Client: How can a nanobody grip a site that mixes greasy side chains, polar groups and exposed backbone? My target is a type II toxin-antitoxin system RelE/ParE family toxin from Lactobacillus gasseri.

Target: MSYLKKNCKKIIDRLDEFSAASNLSEIPSDPPPRCHPLTGNLNNKFAVDVSGNYRMIFEGYDKNDKLSIKKSEIVTIQIVAIDDYH

Starting nanobody: EVQLVESGGGLVQPGGSLRLSCAASGRTFNVLSMGWYRQAPGKGRELVAGILIVRGSAGYADSVKGRFTISRDNAKNTLYLQMNSLRPEDTAVYYCAFSTRLQLGFRGLRGDYWGQGTLVTVSS

A model of the two together, with the target as the first chain:
Amino acid sequence: MSYLKKNCKKIIDRLDEFSAASNLSEIPSDPPPRCHPLTGNLNNKFAVDVSGNYRMIFEGYDKNDKLSIKKSEIVTIQIVAIDDYH
Amino acid sequence: EVQLVESGGGLVQPGGSLRLSCAASGRTFNVLSMGWYRQAPGKGRELVAGILIVRGSAGYADSVKGRFTISRDNAKNTLYLQMNSLRPEDTAVYYCAFSTRLQLGFRGLRGDYWGQGTLVTVSS
Repeated sequence: MSYLKKNCKKIIDRLDEFSAASNLSEIPSDPPPRCHPLTGNLNNKFAVDVSGNYRMIFEGYDKNDKLSIKKSEIVTIQIVAIDDYH
Repeated sequence: EVQLVESGGGLVQPGGSLRLSCAASGRTFNVLSMGWYRQAPGKGRELVAGILIVRGSAGYADSVKGRFTISRDNAKNTLYLQMNSLRPEDTAVYYCAFSTRLQLGFRGLRGDYWGQGTLVTVSS
């Protein structure tokens, strides 16, 4: 299912915020967007809020295209999922 | 998977115009940028024009600025390249590319999915 089509404006707002930042540390951890690392089986990923019920889950990469969990190193992202809160 | 199908290529005289289309189908939810590349005989692929989904901002190679316009129709999941004032050096196979990565700080396109290409020939 293409969640981008259904939640397009808020998803685009978050992506616009990413595009304007020099690295992930410039994206606020406070709501909104509440950018935060995930734990458990998603411990190498991050999330931001995109609605009251949905979040965007993504991976971050450094300038050498290597996976990173340090926000200040992250200059590229790849969306992994858009899912609901439970 | 994303499938990309280009159309609109053909033979045109110098100074003429063509409009290329790229129809996308499949799982496009992760696509963050789109673009057109071209490859002339004996040369590598070069970025011609790119567009970012988040702002609709477009970038162009210097050789096509003012002559080519990239645009998209989100409802039809289609990318366009309007090519005006065509020159013999624009002769190439043109490829549509979609990318699932977003570069912070507005970087160029990184193609993850590619079409088969459409030939544009500019010759008198």

Consultant: It must cover the greasy parts while replacing the hydrogen bonds that polar groups make with water. At the start, its CDR3 loop pairs with the backbone of target Val75 and Ile77, while CDR2 meets the helix bearing target Leu15 and Asp16. Numbering is sequential along each chain. All structures and binding outcomes here are predictions, with no measurements behind them.

Client: What happens with Leu52 to Asn in CDR2 and Leu102 to Ile in CDR3?

Consultant: The pair is predicted to bind better and is carried forward. Ile102, like the leucine, rests against target Leu15, Phe18 and Ile77 and pairs with the Ile77 backbone. Neither residue at 52 has a steady partner, so the contacts leave the gain unexplained.

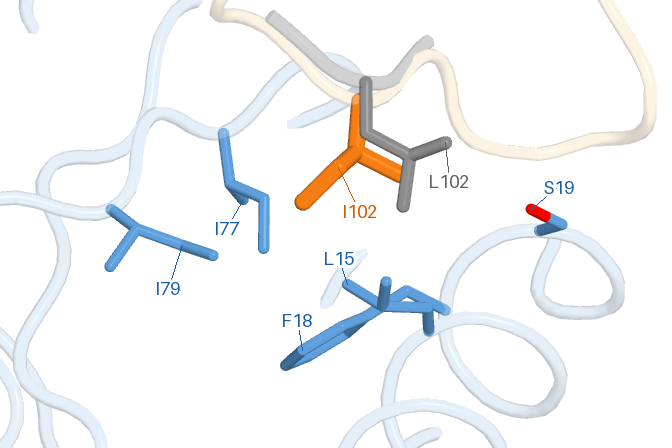
Leu102 to Ile beside target Leu15, Phe18 and Ile77, with the old side chain gray, the new one orange and target residues blue. The close-ups each come from a single predicted structure, whose polar contacts are dashed; a bond that most other predictions lack is treated as absent in the text.

Client: Next, Phe29 to Ser in CDR1 and Arg55 to Ser in CDR2?

Consultant: Predicted binding is about the same, so neither is kept. Phe29 only grazed the target. Position 55 leaves target Ile12 and trades its salt bridge with Asp16 for a hydrogen bond. The pose shifts, and hydrogen bonds gained and lost elsewhere may balance out.

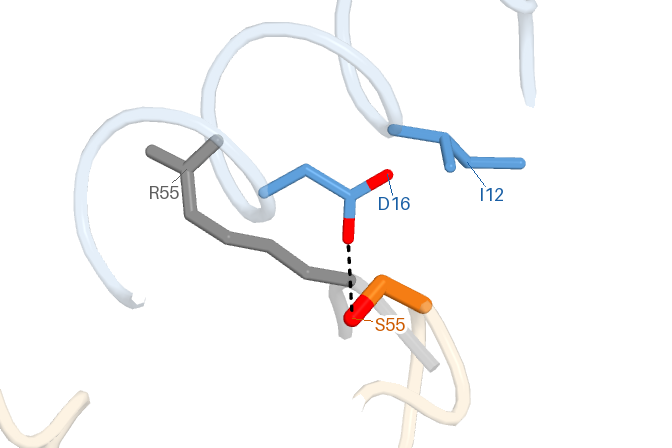
Arg55 to Ser near target Ile12 and Asp16, with the old binder laid onto the new pose.

Client: And Asn30 to Lys in CDR1, with Phe106 to Leu in CDR3?

Consultant: This is predicted to bind worse, with no reliable pose. Asn30 hydrogen-bonded to the backbone of target Ile79, while Phe106 brushed target Ser19. Either replacement could be responsible.

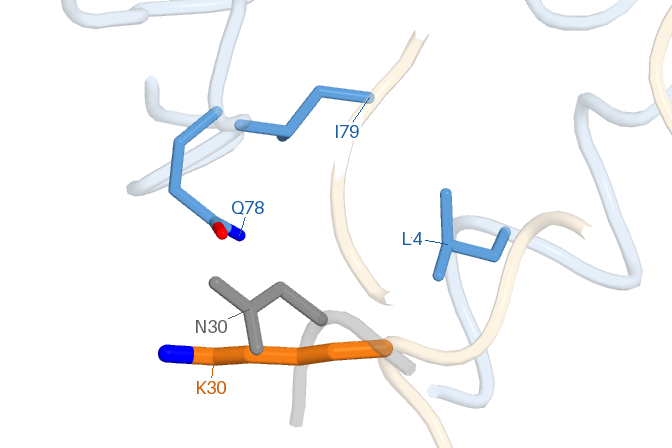
Asn30 to Lys near target Gln78 and Ile79.

Client: What about Phe29 to Ile, Arg101 to Lys, Gly105 to Ser and Arg110 to Tyr?

Consultant: The prediction is far worse binding, and the pose is uncertain. In CDR3, Arg101 lay against target Tyr61, Thr76 and Gln78, Gly105 bonded to the target backbone at Ser19 and Ala21, and Arg110 formed a salt bridge with target Asp65. Tyrosine lacks that charge, but too much changes to assign blame.

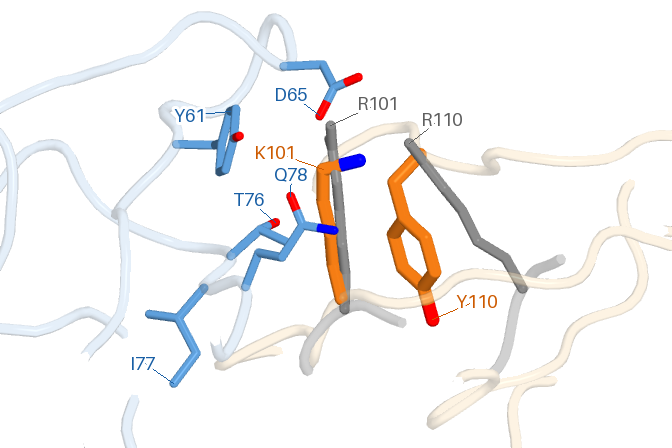
Arg101 to Lys and Arg110 to Tyr near target Tyr61, Asp65 and Gln78.

Client: Suppose we take Arg101 to Asn and Gly105 to Phe?

Consultant: That is predicted to bind far worse, without a dependable pose. Asparagine lacks arginine's reach across the target strand, and a phenyl ring might crowd the backbone contact at 105.

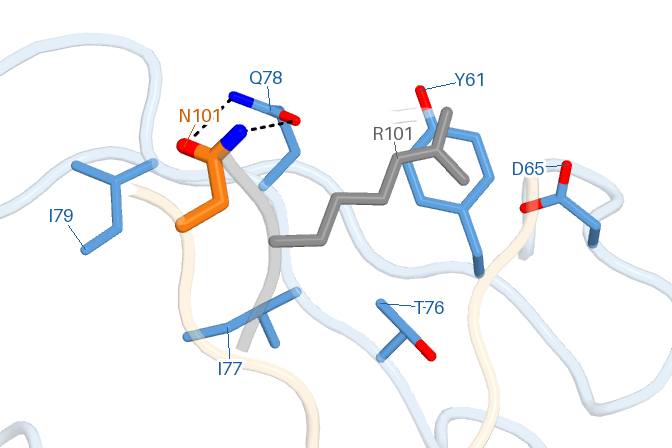
Arg101 to Asn near target Tyr61, Thr76 and Gln78.

Client: How do Asn30 to Arg and Ile102 to Val fare?

Consultant: They are predicted to bind worse than the best design so far. Arg30 loses the hydrogen bond to target Ile79. Val102 still pairs with target Ile77 but no longer packs against Leu15 and Phe18, suggesting that it is too short for this hydrophobic patch.

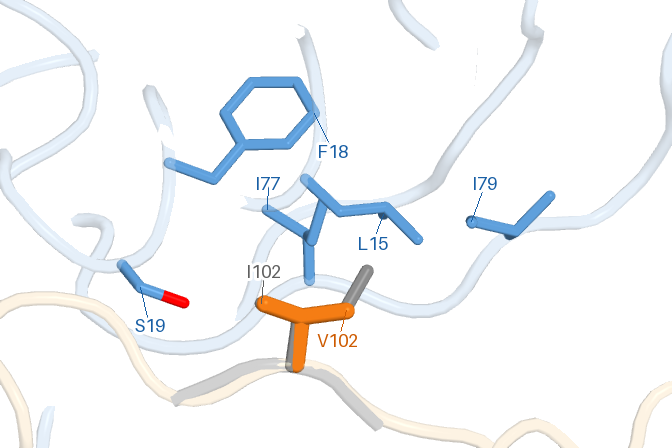
Ile102 to Val beside target Leu15, Phe18 and Ile77.

Client: Then Thr100 to Asn and Gly105 to Ala, both in CDR3?

Consultant: Worse binding is predicted, and no pose is convincing. Thr100 hydrogen-bonded to target Gln78. Asparagine may place its polar group differently, or alanine may disturb the loop; this trial cannot separate them.

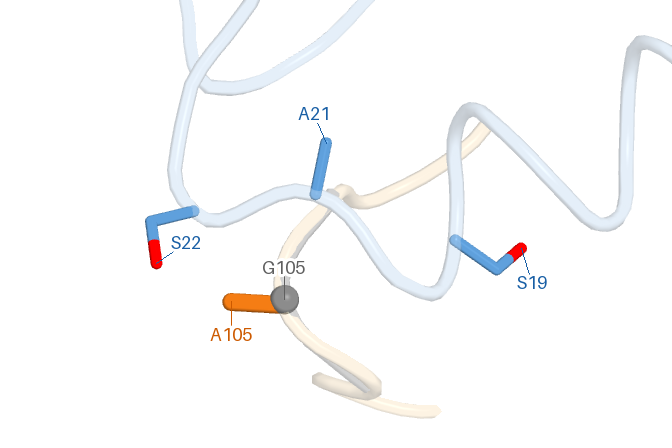
Gly105 to Ala near target Ser19, Ala21 and Ser22.

Client: What of Thr100 to Pro and Leu104 to Gly?

Consultant: The design is predicted to bind far worse, with its placement unclear. Leu104 nestled among target Phe18, Ala21, Asn23 and Val75 to Ile77. Glycine would leave that pocket empty, while proline removes the hydroxyl at 100 and constrains the backbone.

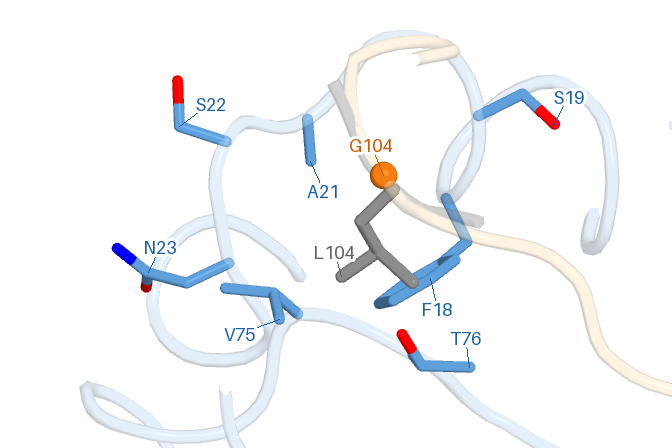
Leu104 to Gly near target Phe18, Ala21 and Val75.

Client: Consider Asn30 to Ser, Val54 to Ser, Gln103 to Ser and Leu104 to Phe.

Consultant: Predicted binding hardly changes, and the set is not kept. Phe104 retains its backbone bond to target Val75 and reaches further, to Leu24, Ile27 and Ile74, so the pocket seems to accept a ring. In CDR2, Ser54 and Asn52 gain hydrogen bonds to target Asp16 and Ser19, respectively. Losing those from positions 30 and 103, to target Ile79 and Thr76, may offset this.

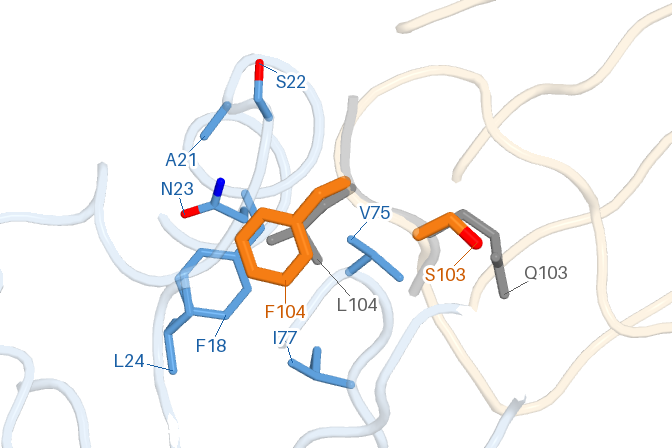
Leu104 to Phe and Gln103 to Ser near target Phe18, Leu24 and Val75.

Client: And Phe29 to Ile with Gly105 to Ser?

Consultant: This pair is predicted to bind worse and gives no trustworthy pose. Phe29 had little contact and Gly105 bonded through its backbone, so altered loop shape is a possible, unproven cause.

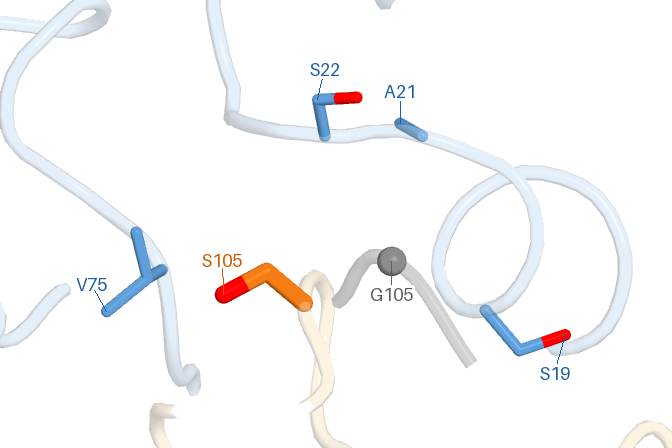
Gly105 to Ser near target Ser19, Ala21 and Ser22.

Client: Now Phe29 to Ser, Val54 to Ser, Ser57 to Ala and Gln103 to Ser?

Consultant: Together they are predicted to bind better, making this the best design so far. Val54 lay against target Ile12 and Leu15; Ser54 keeps Leu15 and hydrogen-bonds to Asp16. Asn52 bonds to target Ser19, which Ala57 skims, and Arg55 adds a salt bridge with target Asp13. This polar network along the helix plausibly outweighs the hydrogen bonds lost from positions 30 and 103.

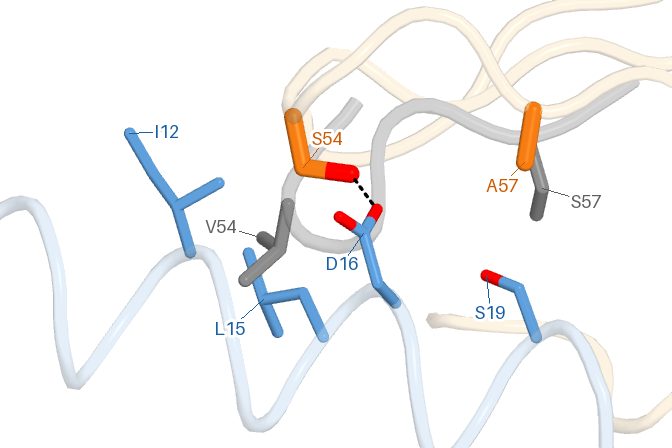
Val54 to Ser and Ser57 to Ala near target Leu15, Asp16 and Ser19, with the old binder laid onto the new pose.

Client: What follows from Ser33 to Gln in CDR1, plus Arg55 to Ser?

Consultant: Better binding is predicted, and both are carried forward. The longer Gln33 reaches target Ser19 with a hydrogen bond, where serine had no steady contact. Position 55 gives up its salt bridges, but Ser55 and Asn52 hydrogen-bond to target Asp16, even as Ser54 and Thr100 lose their hydrogen bonds. Neutral donors seem sufficient here, though neither replacement can take sole credit.

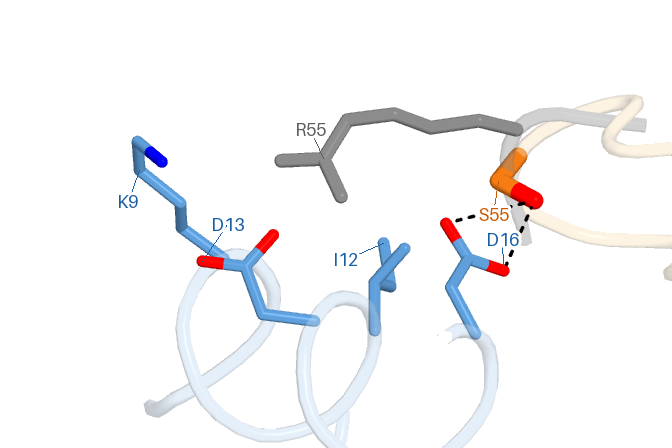
Arg55 to Ser near target Asp13 and Asp16.

Client: How about Leu32 to Ile, Arg101 to Trp, Ile102 to Arg and Arg107 to Lys?

Consultant: These are predicted to bind far worse, with no credible pose. Leu32 and Arg107 touched target Ile79 and Ser22, respectively. Tryptophan cannot reproduce the salt bridge Arg101 now makes with target Asp65, and Arg102 would put a charge against target Leu15 and Ile77, probably at a cost.

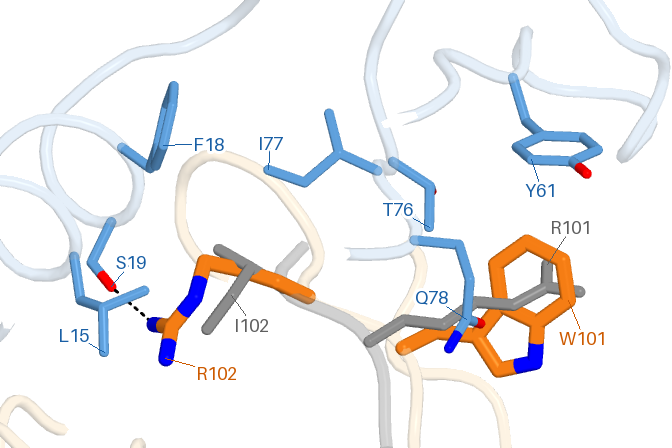
Arg101 to Trp and Ile102 to Arg near target Leu15, Tyr61 and Ile77.

Client: And Gly105 to Ser with Phe106 to Trp?

Consultant: Predicted binding stays level, so the best design so far stands. Ser105 preserves the backbone bonds and adds hydrogen bonds to the backbone of target Ala21 and Ser22. Trp106 covers target Ser19 as phenylalanine did, while Leu104 loses touch with target Ile77. Glycine is therefore not indispensable at 105, at least in this background.

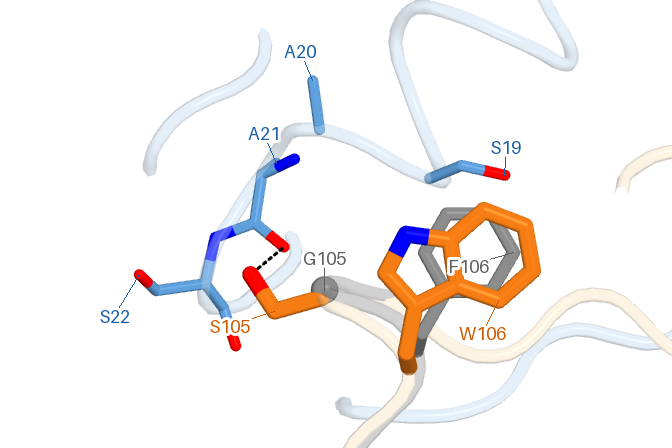
Gly105 to Ser and Phe106 to Trp near target Ser19, Ala21 and Ser22.

Client: What about Gly108 to Asp and Arg110 to Ala in CDR3?

Consultant: The result is predicted to bind better and is kept. Asp108 has no steady partner, and Ala110 gives up arginine's contacts with target Lys63 and Asp65. Arg107 settles against target Val75, while Arg101 leaves target Tyr61. These contacts do not clearly explain the improvement.

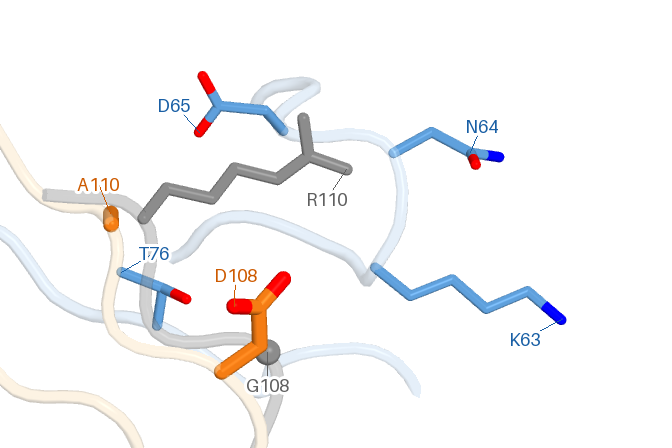
Arg110 to Ala and Gly108 to Asp near target Lys63, Asp65 and Thr76.

Client: And Leu32 to Phe, Leu104 to His, Gly105 to Asp and Phe106 to Tyr?

Consultant: Far worse binding is predicted, and the pose is unresolved. Leu32 made only glancing contacts, and Phe106 lay on target Ser19. Polar histidine may suit the pocket at 104 poorly, and Asp105 could repel nearby target backbone carbonyls, but neither effect is isolated.

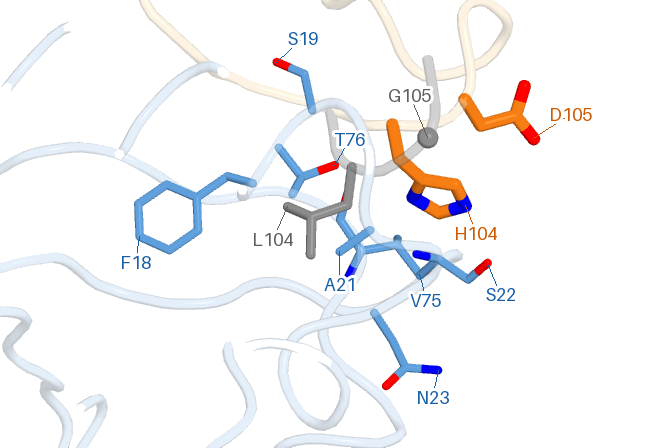
Leu104 to His and Gly105 to Asp near target Phe18, Ser19 and Ala21.

Client: Which design is best overall?

Consultant: The one that gained Asp108 and Ala110. It is predicted to bind far better than the start, with a confidently modelled interface.

Its sequence: EVQLVESGGGLVQPGGSLRLSCAASGRTSNVLQMGWYRQAPGKGRELVAGINISSGAAGYADSVKGRFTISRDNAKNTLYLQMNSLRPEDTAVYYCAFSTRISLGFRDLAGDYWGQGTLVTVSS

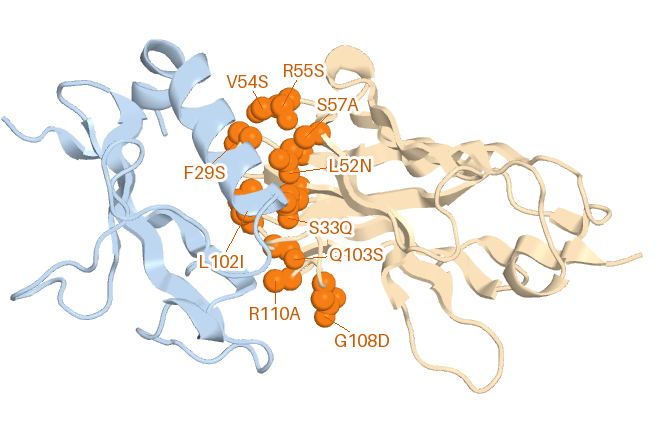
The whole final complex, with the target pale blue, the binder pale orange and side chains that differ from the start as orange spheres.

Client: So what does this target want?

Consultant: The predictions favor a CDR3 whose backbone at 102, 104 and 105 bonds to target Ile77, Val75, Ser19 and Ala21. They favor isoleucine at 102 against target Leu15 and Phe18, leucine or perhaps phenylalanine in the pocket at 104, glycine or sometimes serine at 105, and an aromatic ring at 106. Arg101 supplies reach and charge toward target Asp65, while the neutral polar Gln33, Asn52 and Ser55 serve target Asp16 and Ser19.

They argue against replacing Arg101, shortening or charging 102, emptying the pocket at 104 or making it polar, and putting bulk or charge at 105. Every trial combined replacements, so each of these preferences remains an inference.